# Changing a nanobody against PurS, one residue at a time

The target was phosphoribosylformylglycinamidine synthase subunit PurS, from unclassified Candidatus Margulisiibacteriota.

Target sequence: MIFHVKVYVSIKESVLDPQGKTVNEALHHLGYPTVSKTRIGKYITFDIDSNSQLAAEAQIKEVCEKVLTNPIIETFTYDLSADA

Starting nanobody, numbered sequentially along the chain: QVQLVESGGGVVQTGDSLMLSCTVSGHTSNIDKMGWFRQTPRKQREFVAAISGDGIIRIYGNSVKGRFTVSRDNAKNMVYLRMNSLKPEDTAVYFCAVSTFKHSLSLLEKGYDYWGQGTQVTVSS

Here is the predicted structure of the unmutated complex.
């Protein structure tokens, strides 16, 4: 069974986001001074072939924790949907 | 003893958005997964969306993916369903449901222990 996965990765709220800060400063210089707290994250999509929802969740958790994110500084959530 | 009460249903037009809420009360300490199902008069209850206890995992039925978003507020014991780009085929009674088991998200009714009474959503063409 194919599961479609959309992973949303962000820097933890307590951790400085240098890329977000740089973008926010650029926005101020470009005439958008009311924009604040710009944060930059990752959006990662993939399909996974698995025998069950339980098995898919276990594999997605492992892939997200060990490969797709640095769990010291990043958090993730994901959407899961199955093909019929 | 857990009680669920849905709200936010109504009559809207094709293309509109609507947000459903579900308040969970009673013995809520063991609540884990929360979900939404819908039913039309001639069909079995269809899975719509579910969200894990920690909010990390959201699962969607094929007919609503990309249009509907599920979320929860654990401090308030609430679950929400935001429905965008509504179509006439979304017309149904929408039920919220919760599970007291710690297992993977379930697309099936049997994965949920407590059910609300439902709220009607009607989408006009």
């Amino acid at each position: 069974m194919i599961f479609h996965v959309k992973v949303y990765v962000s820097i933890k709220e307590s951790v400085l986001d240098p890329q977000g800060k740089t973008v926010n400063e650029a926005l101020h210089h470009l005439g958008y001074p009311t924009v604040s707290k710009t944060r930059i994250g990752k959006y990662i999509t993939f399909d996974i072939d698995s025998n069950s929802q339980l098995a898919a969740e276990a594999q997605i958790k492992e892939v997200c924790e060990k490969v797709l994110t640095n769990p010291i500084i990043e958090t993730f959530t994901y959407d899961l949907s199955a093909d019929a | 003893q857990v009680q669920l009460v849905e709200s936010g249903g109504g009559v809207v037009q094709t293309g509109d958005s609507l947000m459903l809420s579900c308040t969970v009360s009673g013995h809520t300490s063991n609540i884990d997964k929360m979900g939404w199902f819908r039913q039309t008069p001639r069909k079995q209850r269809e899975f719509v969306a579910a969200i894990s206890g920690d909010g990390i995992i959201r699962i969607y039925g094929n007919s609503v993916k990309g249009r509907f978003t599920v979320s929860r507020d654990n401090a308030k014991n609430m679950v929400y369903l935001r429905m965008n780009s509504l179509k006439p085929e979304d017309t149904a009674v929408y039920f919220c449901a919760v599970s007291t088991f710690k297992h993977s998200l379930s697309l099936l009714e049997k994965g949920y222990d407590y059910w609300g009474q439902g709220t009607q959503v009607t989408v006009s063409s």

Every structure and outcome here reflects a computer's prediction of the interface, not a laboratory measurement.

## Round 1: L105E

After L105E, predicted affinity stayed about level with the starting design, which remained the incumbent. That design had no reliably modelled position on the target. Trading a hydrophobic leucine in the binder's CDR3 loop for a charged glutamate produced only a glancing contact with the target's L54.

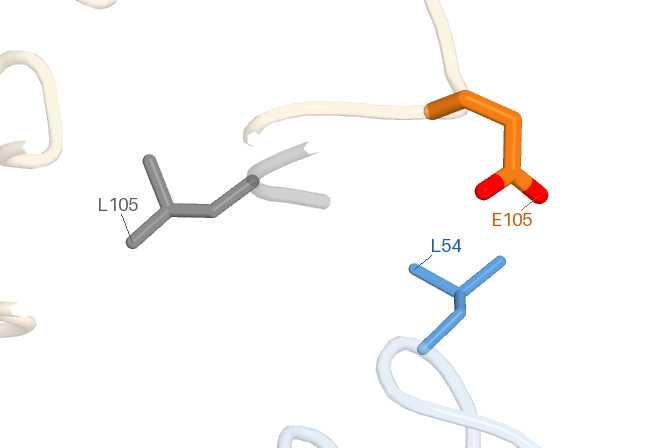
L105E near the target's L54, with the old binder overlaid on the new pose, the old side chain in gray, the new one in orange and target residues in blue. In every panel, a dashed line is a polar contact in that particular model; the description keeps to bonds found in a majority of the models.

## Round 2: I57E

In the I57E variant, the predicted interaction was weakened. This change put a negative charge in place of a branched hydrophobic side chain in the binder's CDR2. Neither version docked convincingly, so no particular contact could be blamed.

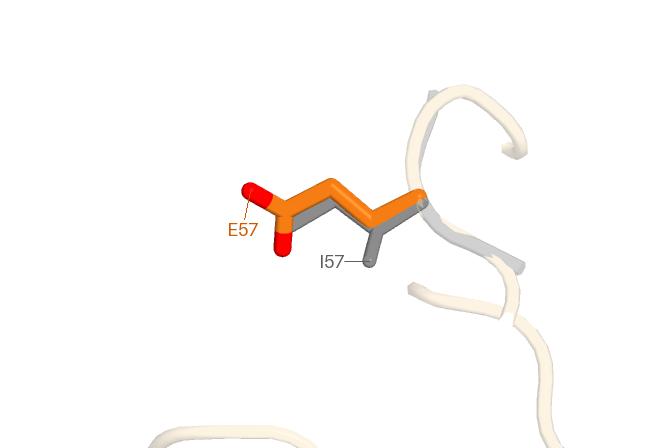
I57E, with the old binder overlaid on the new pose and no target residue close enough to draw.

## Round 3: R58Y

In a word, the prediction for R58Y was worse. Tyrosine replaced a flexible, positively charged CDR2 arginine with a neutral aromatic ring. The binder's placement was uncertain before and after, leaving the decline unexplained.

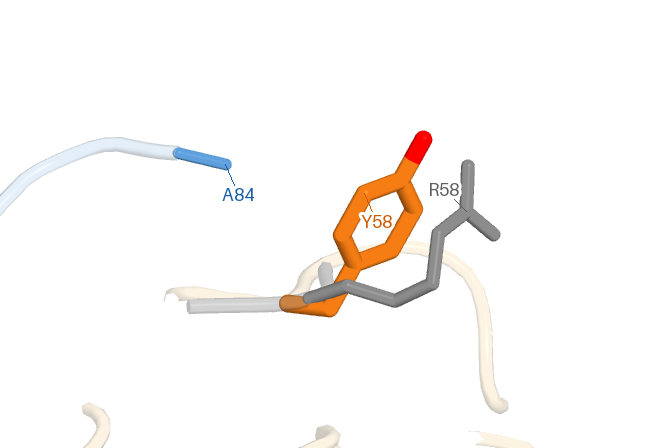
R58Y and the target's A84, with the old binder overlaid on the new pose.

## Round 4: S106L

S106L came out as affinity-lowering in the prediction. A small polar serine in CDR3 became a larger, oily leucine, which generally needs room and a nonpolar partner. Without a dependable pose, there was no telling whether it had either.

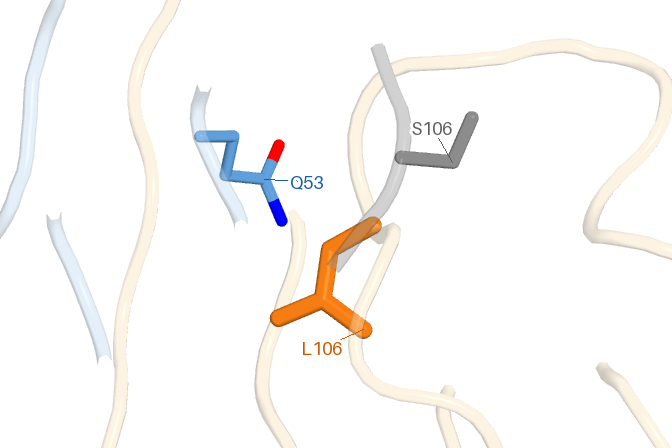
S106L beside the target's Q53.

## Round 5: R58I

R58I was a predicted setback. Isoleucine removed both the charge and the hydrogen-bond donors of the CDR2 arginine's side chain, and the binder still had no settled position on the target.

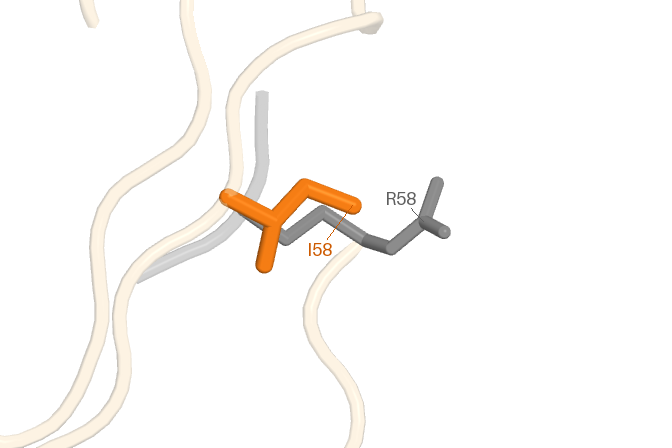
R58I, with the old binder superimposed on the new pose and no target residue within drawing range.

## Round 6: S106D

At a glance, S106D seemed to hurt predicted binding. Aspartate kept this CDR3 position polar while adding a little bulk and a negative charge. The modelled complex remained too uncertain to show which mattered.

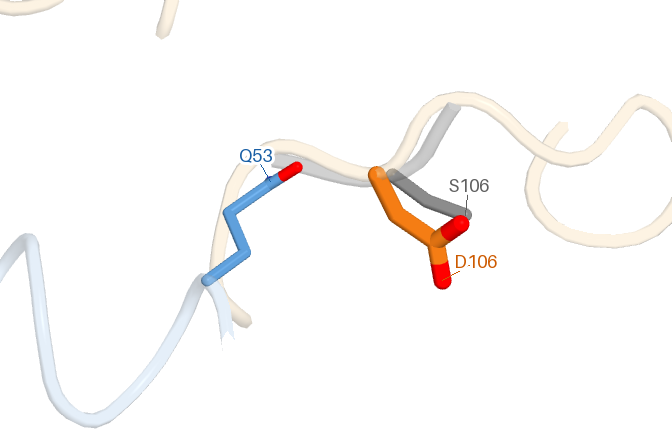
S106D beside the target's Q53.

## Round 7: I56H

Predicted affinity decreased with I56H, relative to the incumbent. Histidine brought a polar ring to a CDR2 position that had held a purely hydrophobic side chain. There were no trustworthy contacts to compare.

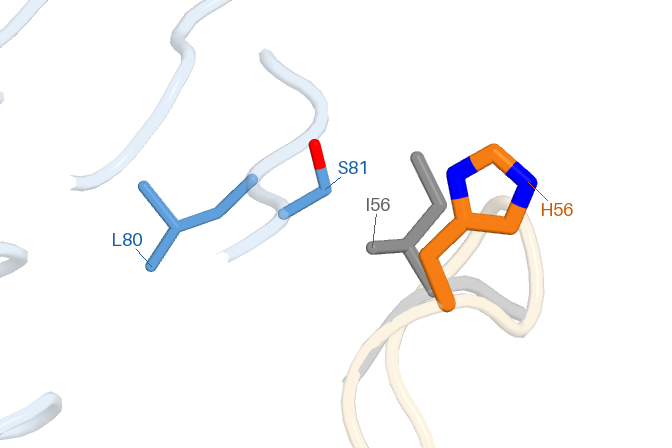
I56H near the target's L80 and S81, with the old binder overlaid on the new pose.

## Round 8: L105F

With L105F, the computed interaction was weakened. Phenylalanine kept the CDR3 position hydrophobic but made it larger and flatter. The faint touch on the target seen with glutamate gave way to a variant that could not be placed reliably at all.

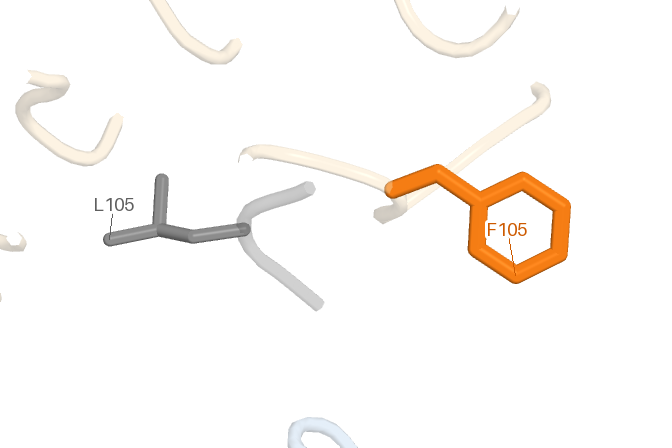
L105F, with the old binder superimposed on the new pose and no target residue near enough to show.

## Round 9: R58G

The one-word prediction for R58G was worse. Glycine removed the side chain altogether and allowed the CDR2 backbone more freedom. No clear pose emerged, but arginine had now outperformed aromatic, aliphatic and minimal replacements.

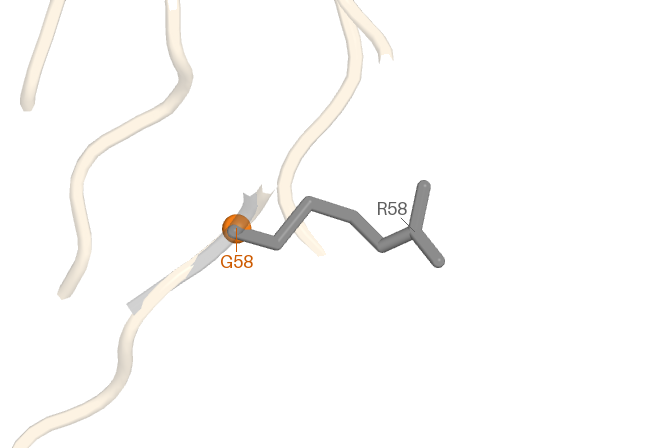
R58G, with the old binder overlaid on the new pose and no target residue close enough to draw.

## Round 10: I56L

The prediction classed I56L as affinity-lowering. Leucine has the same atoms as isoleucine but branches one carbon farther from the backbone. With both designs placed uncertainly, the contacts could not explain why this modest CDR2 change mattered.

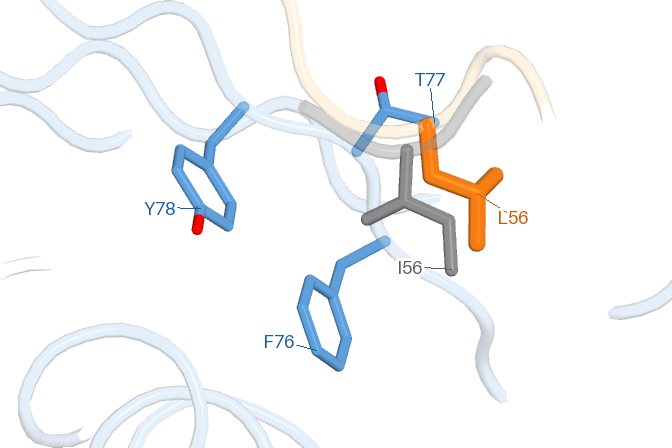
I56L beside the target's F76, T77 and Y78.

## Round 11: K33Y

K33Y was a large predicted improvement and became the incumbent. With lysine at this CDR1 position, the binder had lacked a convincing pose. With tyrosine it had one, including a hydrogen bond from the new residue to the target's helical E57.

Lysine might look like the natural partner for a glutamate, but complementary charge alone does not ensure a fit. Tyrosine holds a hydroxyl at the end of a rigid ring, and that combination of reach and shape may have helped fix the binder in place.

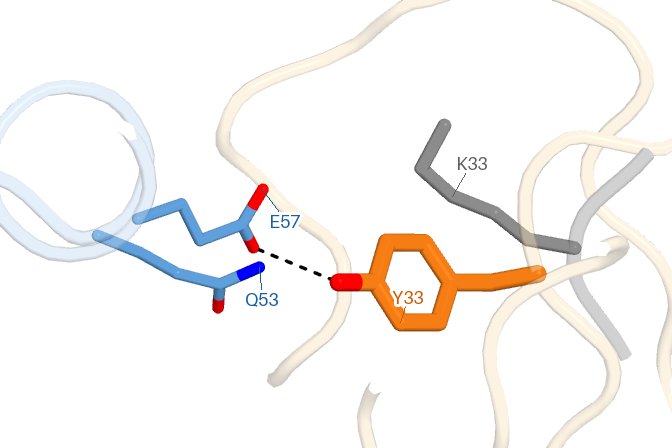
K33Y with the target's Q53 and E57.

## Round 12: R58E

R58E appeared to hurt predicted binding severely. In the incumbent, the binder's R58 hydrogen-bonded to the target's T77, and both rested against D79 and formed a salt bridge with it. Its backbone also hydrogen-bonded to the backbones of the target's Y78 and L80, tying CDR2 to a target strand.

With glutamate, the binder no longer docked reliably. A negative charge facing the target's D79 would plausibly turn attraction into repulsion. Tyrosine, isoleucine and glycine could not have made that salt bridge either, although they were tried before a pose was established.

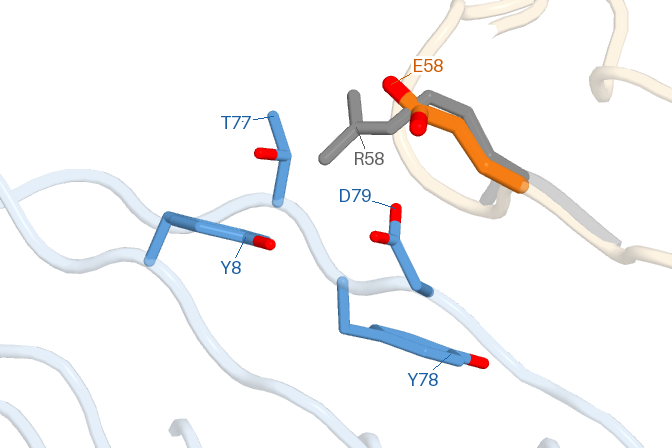
R58E with the target's Y8, T77, Y78 and D79, the variant overlaid on the earlier design's pose.

## Round 13: L105E

On the K33Y background, L105E increased predicted affinity and was carried forward. The binder's L105 had made no consistent target contact, and glutamate only grazed the target's Q53. The gains came elsewhere, as binder residues I56, I59 and H103 settled against the target's F76, Q53 and L54, respectively.

The effect was therefore probably indirect. Glutamate may suit a largely exposed loop position better than leucine or phenylalanine does. The same change had been neutral in round 1, perhaps because there was no settled interface to refine.

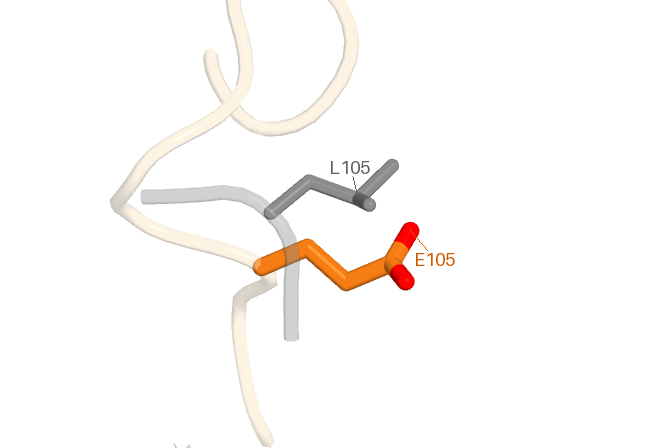
L105E, with no target residue close enough to draw.

## Round 14: S106A

In the S106A variant, the predicted interaction was strengthened, making it the new incumbent. The binder's serine had hydrogen-bonded to the target's Q53, and alanine bonded to the same residue through its backbone. The binder's S104 also gained a backbone hydrogen bond to Q53, while its Y33 now lay against the target's E57.

The serine hydroxyl was evidently dispensable. A smaller side chain may have let the CDR3 backbone approach the target helix more favorably, which would also fit the earlier declines with leucine and aspartate.

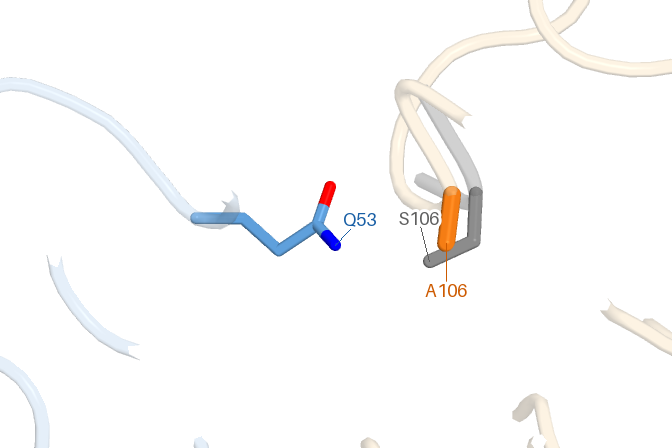
S106A beside the target's Q53.

## Round 15: N30S

Summed up in a word, N30S was neutral in the prediction, and it was not kept. Neither asparagine nor the smaller serine at this CDR1 position maintained contact with the target, so exchanging one polar side chain for another probably left the interface with little to gain or lose.

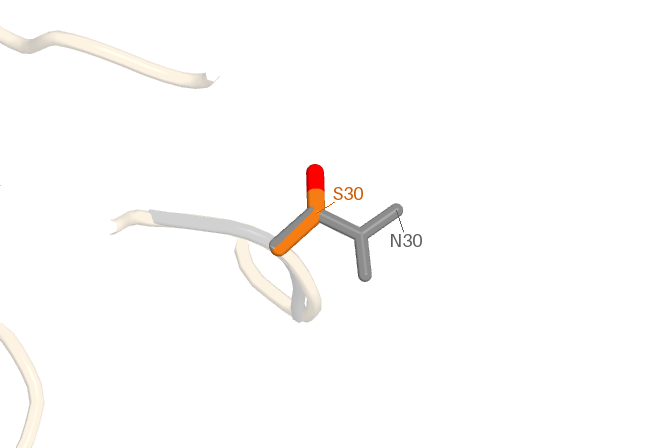
N30S, with no target residue within drawing range.

## Round 16: A106L

A106L was predicted to be strongly affinity-lowering. The binder's alanine had made a backbone hydrogen bond to the target's Q53, whereas leucine simply pressed against that residue. Packing was also lost between the binder's Y33 and the target's E57, the binder's I56 and the target's Y78, and the binder's L107 and the target's Q53.

Those losses spanned all three CDRs, suggesting that the extra bulk nudged the whole binder out of position. One new packing contact was a poor exchange for them.

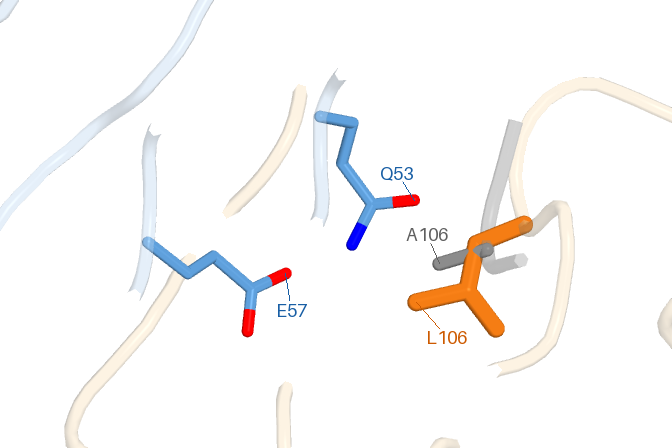
A106L with the target's Q53 and E57.

## Round 17: I57L

I57L was a large predicted setback. Like the isoleucine before it, the binder's new CDR2 leucine nestled against the target's E57 and Y78, so its own contacts did not explain the drop. Elsewhere, the binder's Y33 gained a hydrogen bond to the target's Q53 but stopped packing against E57, and the binder's S104 lost its backbone bond to Q53.

Isoleucine's branch close to the backbone favors strand-like conformations and may have supported the neighboring loops in their arrangement. Leucine lacks that branch, as does the glutamate tried in round 2.

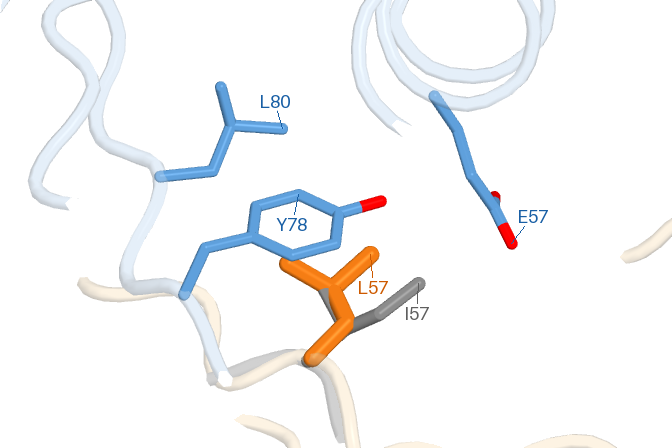
I57L among the target's E57, Y78 and L80.

## Round 18: Y33L

Y33L seemed to hurt predicted binding. The binder's tyrosine had both hydrogen-bonded to the target's E57 and packed against it, while leucine made no lasting target contact. CDR3 loosened too, losing the backbone bond from S104 and the packing of L107, both with the target's Q53.

Hydrophobicity alone apparently was not enough at this CDR1 position. Tyrosine's ring and hydroxyl together offered something that neither leucine nor lysine reproduced, though the rounds did not separate their contributions.

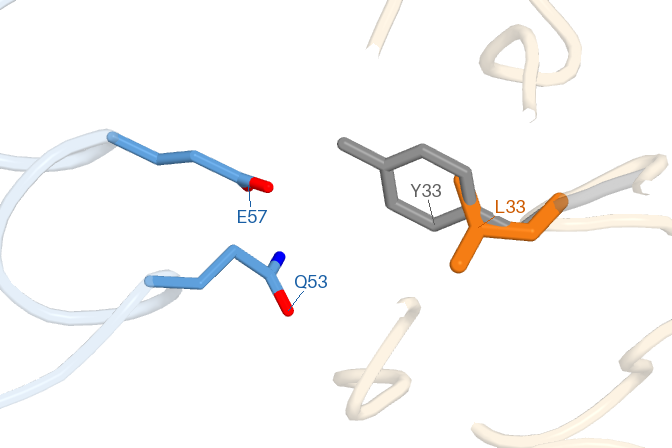
Y33L with the target's Q53 and E57.

## The final design

The best design overall was K33Y+L105E+S106A, the incumbent since round 14. It was predicted to bind far better than the starting nanobody, and its interface was modelled with confidence.

Final sequence: QVQLVESGGGVVQTGDSLMLSCTVSGHTSNIDYMGWFRQTPRKQREFVAAISGDGIIRIYGNSVKGRFTVSRDNAKNMVYLRMNSLKPEDTAVYFCAVSTFKHSEALLEKGYDYWGQGTQVTVSS

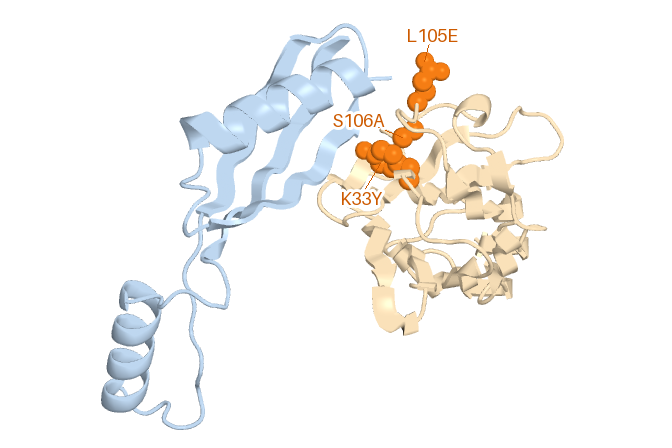
The whole final complex, with the target in pale blue, the binder in pale orange and the side chains that differ from the start as orange spheres.

## What this target wants from a binder

The predictions favor a binder that holds two neighboring features of PurS: the strand from F76 to L80 and the helix bearing Q53, L54 and E57.

Along the strand, they favor backbone pairing through binder residues I56, R58 and Y60. Arginine at binder position 58 adds a salt bridge to the target's D79 and a hydrogen bond to T77. Isoleucine is preferred at binder position 56, against the target's F76 and Y78, and at position 57, between the target's E57 and Y78. The binder's I59 packs against the target's Q53 and L80, and its Y60 against D79, but neither was varied.

On the helix, the predictions favor tyrosine at binder position 33 to meet the target's E57, and a small residue, best of all alanine among those tried, at 106. The backbones of the binder's S104 and A106 then hydrogen-bond to the target's Q53, flanked by binder H103 on L54 and binder L107 on Q53. Glutamate is favored at binder position 105, seemingly for indirect reasons, while position 30 was indifferent to the one change tried.

The predictions argue against replacing the binder's R58, especially with an acid, adding bulk at 106, or giving up the tyrosine at 33. They also caution against treating leucine as interchangeable with isoleucine in CDR2, where even that small difference in shape lowered predicted binding.